Biochemist: The target is DNA polymerase III subunit beta from Sphingomonadales, possibly just one domain: MDTQTVISRLRKNKRQLRAAGLREISLFGSTATGKQSDTSDVDLAVRLDDVANLDLFRFAALTEKVRHLLGTPVDIVVEPARNPRIQEQINRDRLRVF

The starting nanobody, numbered sequentially, is: QVQLQESGGGLVQAGGSLTLSCAVSGLTFSTYSMGWFRQAPGKEREFVAAISSRDGSTYYTDSVKGRFTISRDNAKNTVFLQMNSLKPEDTAVYYCAADRSRDYYETGGRADPDYWGQGTQVTVSS

The two are predicted to dock like this:
């Protein structure tokens, strides 16, 4: 999926995503740099309103919501990332959507 | 040996109701968050609902909110999915899942529960 289509779909659904607890969304990785292939997942970095109660199933629900809205596989990282290598990639490649 | 056994599936007309159950053995049930996933023919397995072991919070995919209710009975080691106002789009194999990971940061960011059940078929006719 091309970068502008991803941005447009996320922005169109901003109110719904904010209601689900997503304060900020950015693209990173190949979709953010325009180097995606047919098999690339869309890499998203998000900041949440409340990370204290984030568990695997709450994260699964969040991921499913975004995957459904985009219609393509996504990889979501909640910032700040625990893996500093991933956080460096996010910082380098970031394309902020909202 | 951990076992998750779903039951309660079947054929139902649109607008009808079913209750799915998942009986769990071989683990300390109260420490596991429980979830339901489903897979329709030719589609990927998708999240449906979950109930947290920490505070009992529930989560639902948008397409089932207001129609489905997840609950658990720790005394019976059982999680339930009450499915009301069923639609043909709800037709799928439904899977129970269990996960003790309580912190997203320990999992690396993908939903991959510790244990899966065998699945139960739900078919909703129009």

Structural biologist: All structures and binding outcomes here are computational predictions, not measurements.

Biochemist: What comes of the binder's Ser52 to Ile in CDR2 with Asp114 to Glu in CDR3?

Structural biologist: Ser52 grazes target Asp55, and Asp114 has no steady partner. The variant is favored by the calculation and becomes the parent. Ile52 also brushes target Phe57 and Arg58, while Glu114 stays unengaged. Added hydrophobic contact may help, though the mutations aren't separated.

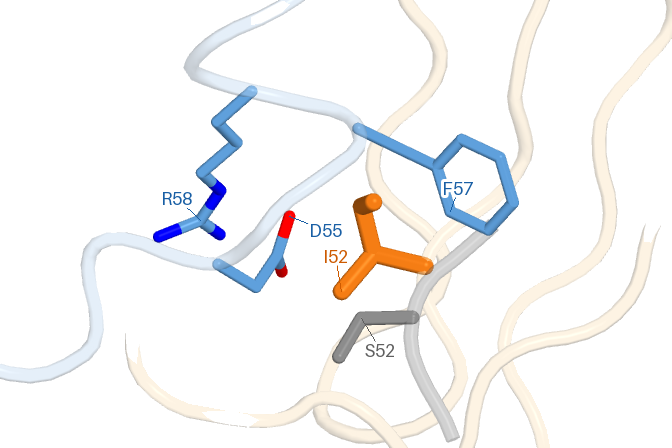
Ser52 to Ile near target Asp55, Phe57 and Arg58, with old side chains gray, new ones orange and target residues blue. Only one of the repeated predictions is pictured each time, with dashes for its possible hydrogen bonds; the text follows the consensus of the predictions, so the two can differ.

Biochemist: And Gly35 to Tyr in CDR1?

Structural biologist: Gly35 lightly contacts target Phe57. The change is predicted to be very damaging. No reliable pose emerges, perhaps because a ring cannot fit there.

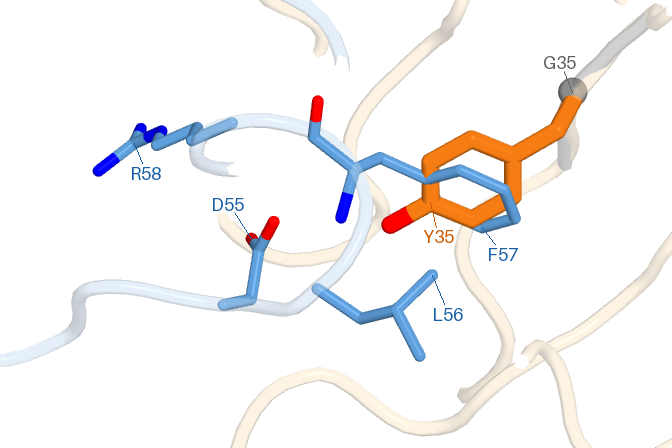
Gly35 to Tyr, overlaid on the parent's pose, near target Leu56 and Phe57.

Biochemist: Tyr59 to Met in CDR2, with Asp103 to Asn in CDR3?

Structural biologist: Tyr59 packs against and hydrogen-bonds to target Arg58; Asp103 skims target Leu54. This variant is predicted to bind more tightly, so both mutations carry forward. Met59 rests on target Arg58 and Ala61, Asn103 hydrogen-bonds to the backbone of target Val51, Ala52 and Leu54, and Ile52 settles against target Phe57. Unlike aspartate, asparagine can donate hydrogen bonds, which may contribute.

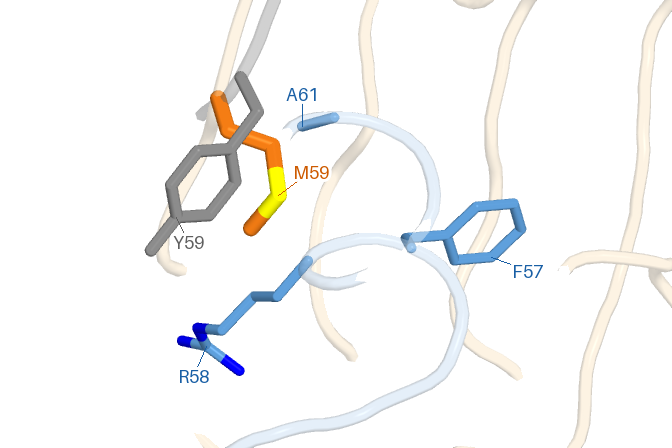
Tyr59 to Met near target Phe57, Arg58 and Ala61.

Biochemist: What about Ile52 to Ala and Ser57 to Gln in CDR2?

Structural biologist: Ile52 lies against target Phe57 and Arg58, and Ser57 hydrogen-bonds to that arginine. The pair is strongly disfavored by the calculation. The pose becomes uncertain; lost packing or a disrupted hydrogen bond could be responsible.

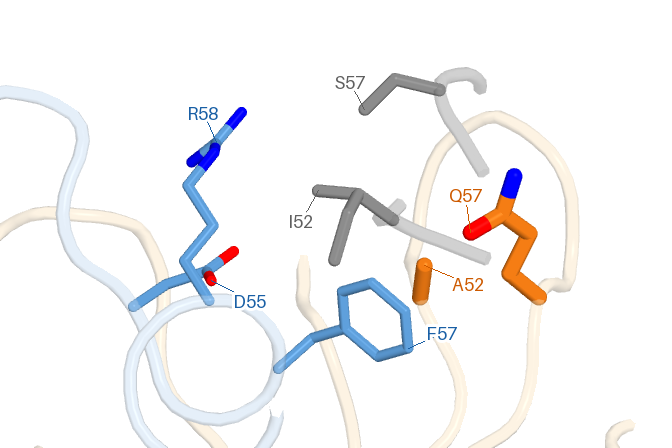
Ile52 to Ala and Ser57 to Gln near target Phe57 and Arg58.

Biochemist: Ile52 to Met, with Tyr104 to Phe in CDR3?

Structural biologist: Ile52 has those same contacts. Tyr104 packs against target Leu54, Phe59 and Val78, and hydrogen-bonds to the backbone of Leu54 and Val78. Weaker binding than the parent's is predicted. Met52 loses target Arg58, Phe104 loses target Val78, and other CDR3 contacts fall away. The missing hydroxyl is one plausible cause.

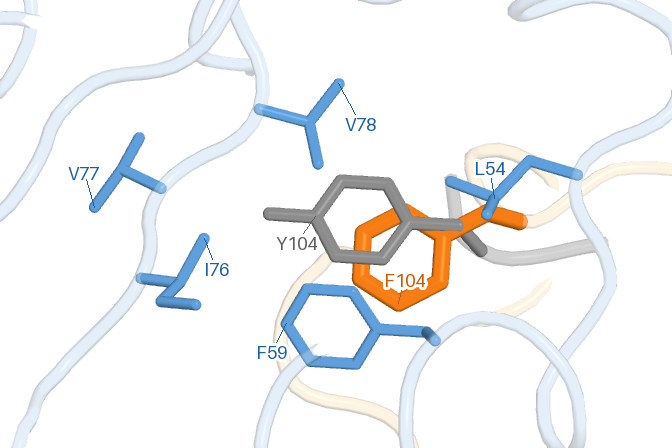
Tyr104 to Phe near target Leu54, Phe59 and Val78.

Biochemist: Suppose Tyr104 to Phe comes with Ser33 to Arg in CDR1?

Structural biologist: Ser33 sits against target Phe57, and Tyr104 is placed as before. This variant is predicted to bind much more weakly. Arg33 adds contact with target Asp55, but Phe104 loses its hydrogen bonds, and the binder's Asp55 and Ser57 release target Arg58. The long arginine may displace CDR2.

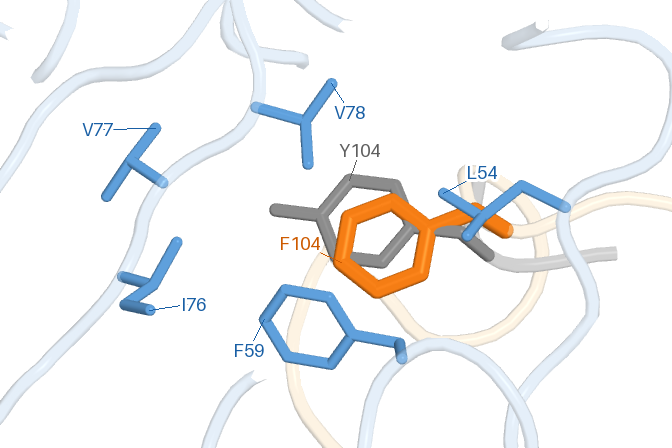
Tyr104 to Phe beside target Leu54, Phe59 and Val78.

Biochemist: Ala50 to Gly and Met59 to Ala, both in CDR2?

Structural biologist: Ala50 contacts target Phe57, while Met59 covers target Arg58 and Ala61. The pair is predicted to be tolerated, with little change, and the parent stays. Gly50 hardly reaches Phe57, and Ala59 keeps only Arg58. Framework Phe47 gains contact with target Phe57, perhaps compensating.

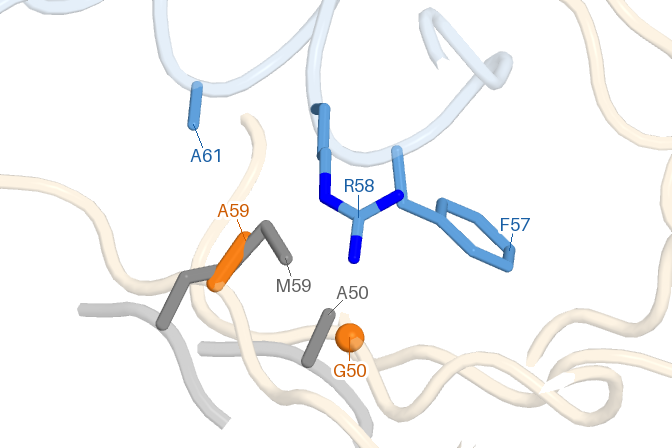
Ala50 to Gly and Met59 to Ala near target Phe57, Arg58 and Ala61.

Biochemist: How does Pro113 to Met in CDR3 fare?

Structural biologist: Pro113 packs against target Leu56 and Phe57. The mutation is predicted to be highly advantageous and joins the parent. Met113 keeps both partners, and Tyr105 gains hydrogen bonds to the backbone of target Val78 and Glu79, although Asp99 and Ala111 lose some packing. Flexible methionine may fill this hydrophobic patch better and let the loop resettle.

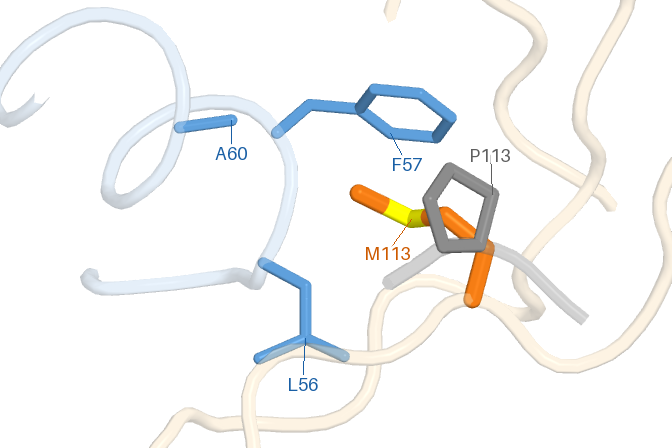
Pro113 to Met near target Leu56, Phe57 and Ala60.

Biochemist: Arg102 to Met, in the same loop?

Structural biologist: Arg102 forms a backbone-to-backbone hydrogen bond with target Leu56. The calculation disfavors the swap. Met102 lacks that bond and only skims target Ala52, Leu54 and Asp55, while Asn103 and Tyr104 lose hydrogen bonds too. Arginine's side chain may help hold the loop's shape.

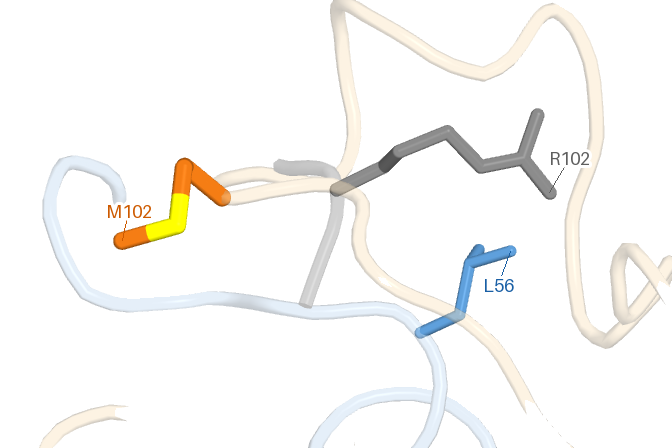
Arg102 to Met beside target Leu56.

Biochemist: Glu106 to Tyr and Asp112 to Tyr, also in CDR3?

Structural biologist: They just brush target Arg82 and Leu56, respectively. Together the mutations are predicted to be severely damaging. No dependable pose results, and such faint original contacts don't explain why.

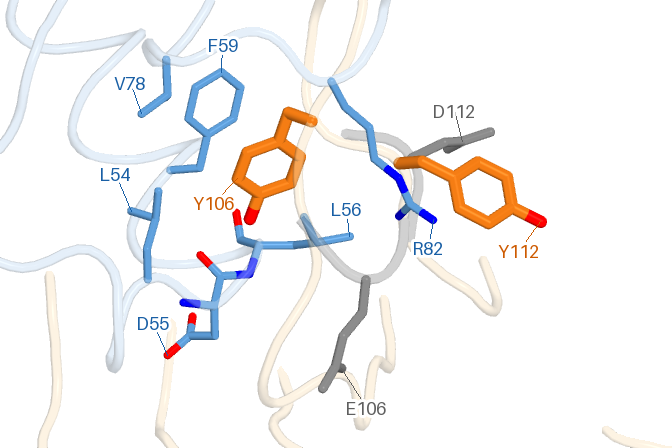
Glu106 to Tyr and Asp112 to Tyr, overlaid on the parent's pose, near target Leu56, Phe59 and Arg82.

Biochemist: Met34 to Phe in CDR1, with Asn103 to Tyr?

Structural biologist: Met34 grazes target Phe57; Asn103 hydrogen-bonds to the backbone of target Val51 and Ala52. Much weaker binding is predicted. Phe34 still just grazes, while Tyr103 trades those bonds for packing against target Ala52 and Asn53, probably a poor exchange.

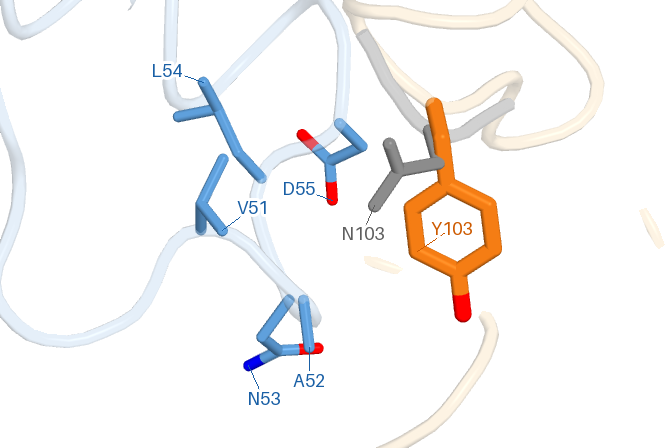
Asn103 to Tyr near target Val51, Ala52 and Asn53.

Biochemist: Ser33 to Gly, with Asp99 to Phe in CDR3?

Structural biologist: Ser33 rests on target Phe57, and Asp99 lies at the edge of target Leu56 and Phe57. The calculation heavily disfavors this variant. It has no convincing pose; the new ring may crowd the patch, or glycine may loosen CDR1.

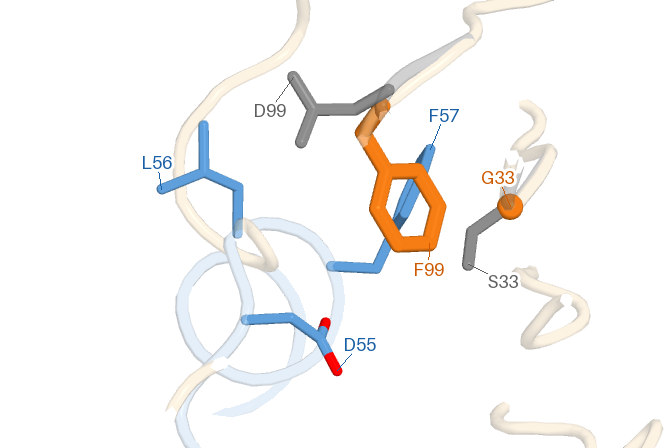
Ser33 to Gly and Asp99 to Phe, overlaid on the parent's pose, near target Leu56 and Phe57.

Biochemist: Tyr105 to Leu and Gly108 to His in CDR3?

Structural biologist: Tyr105 packs against target Val51 and Val78, hydrogen-bonds to the backbone of target Val78, Glu79 and Pro80, and bonds through its own backbone to target Arg82. Gly108 skims that arginine. The variant is predicted to bind far more weakly. Leu105 only brushes target Leu56, and His108 target Asp75 and Ile76, suggesting the loop has slipped.

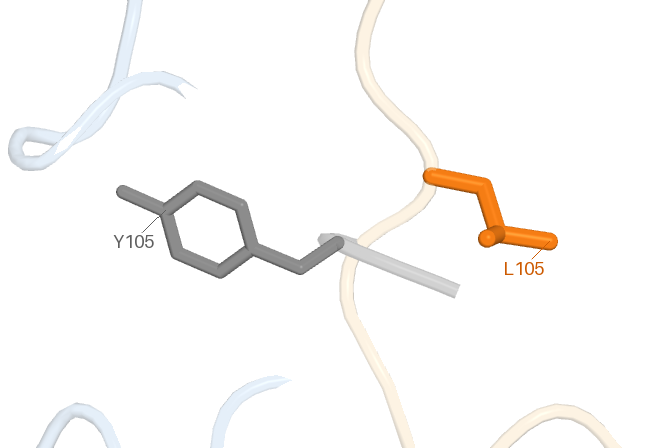
Tyr105 to Leu, with the parent overlaid on the new pose and no target residue close enough to draw.

Biochemist: And Tyr105 to Gln alone?

Structural biologist: Starting from that same tyrosine network, the mutation is predicted to be damaging. Gln105 keeps target Val51 and Arg82 but loses the stretch from Val78 to Pro80. That stretch seems to need both tyrosine's reach and its hydroxyl.

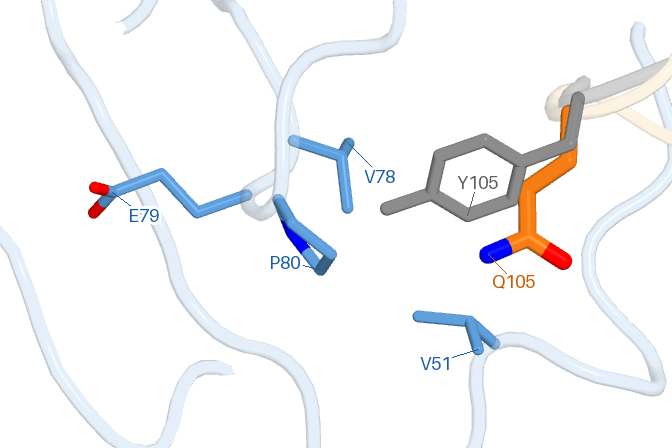
Tyr105 to Gln near target Val51, Val78, Glu79 and Pro80.

Biochemist: Gly35 to Glu, with Tyr104 to Ile?

Structural biologist: Gly35 borders target Phe57, and Tyr104 bridges target Leu54, Phe59 and Val78. This pair is strongly disfavored by the calculation. The binder docks differently: Glu35 hydrogen-bonds to target Asn83 and forms a salt bridge with target Arg85, while Ile104 grazes target Arg82. Either a charge beside Phe57 or losing the tyrosine could upset the original pose.

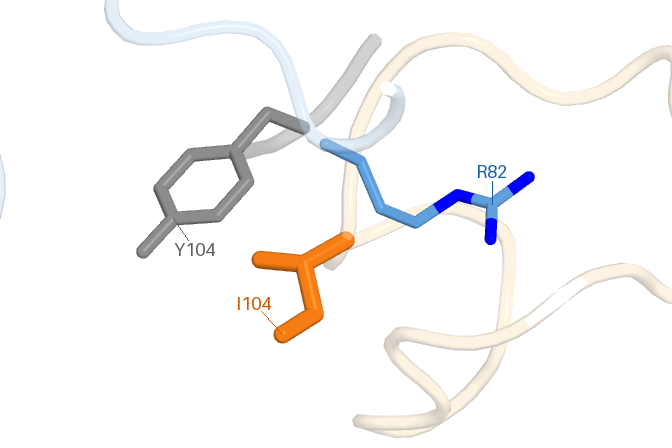
Tyr104 to Ile near target Arg82, with the parent overlaid on the new pose.

Biochemist: Met34 to Phe by itself?

Structural biologist: Met34 only glances off target Phe57. The mutation is predicted to be tolerated, about level with the parent, and isn't kept. Phe34 makes the same faint contact, though Ala97 loses its packing there. This points to Asn103 to Tyr as the main problem in the earlier pair.

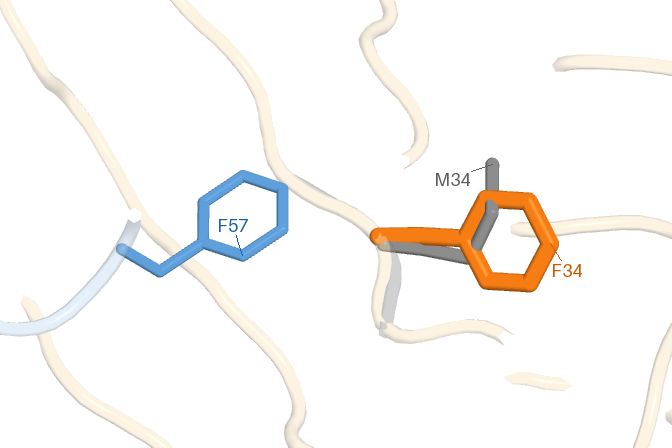
Met34 to Phe beside target Phe57.

Biochemist: Which design comes out best?

Structural biologist: The one combining Ser52 to Ile, Tyr59 to Met, Asp103 to Asn, Pro113 to Met and Asp114 to Glu. It is predicted to bind far more tightly than the starting nanobody, with a confidently modelled interface: QVQLQESGGGLVQAGGSLTLSCAVSGLTFSTYSMGWFRQAPGKEREFVAAIISRDGSTMYTDSVKGRFTISRDNAKNTVFLQMNSLKPEDTAVYYCAADRSRNYYETGGRADMEYWGQGTQVTVSS

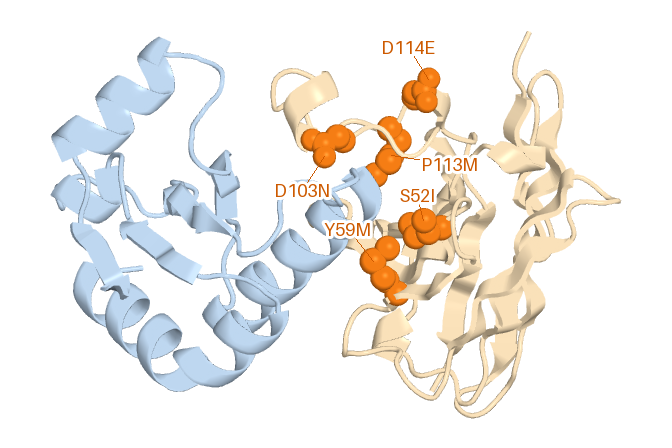
The final complex, target pale blue and binder pale orange, with mutated side chains as orange spheres.

Biochemist: So what does this target want?

Structural biologist: The predictions favor a close hydrophobic fit around target Leu56 and Phe57, from the binder's Met113, Ile52 and framework Phe37, with small residues at 33 and 35. They also favor CDR3 hydrogen bonds to the target's backbone: Arg102 holding its main chain in place, a compact amide at 103, and tyrosines at 104 and 105 supplying rings and hydroxyls around target Val78.

The binder's Asp55, Asp62 and Glu46 pair with target Arg58, Lys65 and Arg67 in the model, though none is varied. Binder positions 34, 50 and 59 appear more forgiving. The calculations argue against bulk at 35, a ring at 103 and replacing Arg102 or either tyrosine, and, from paired mutations only, against aromatics at 99, 106 and 112.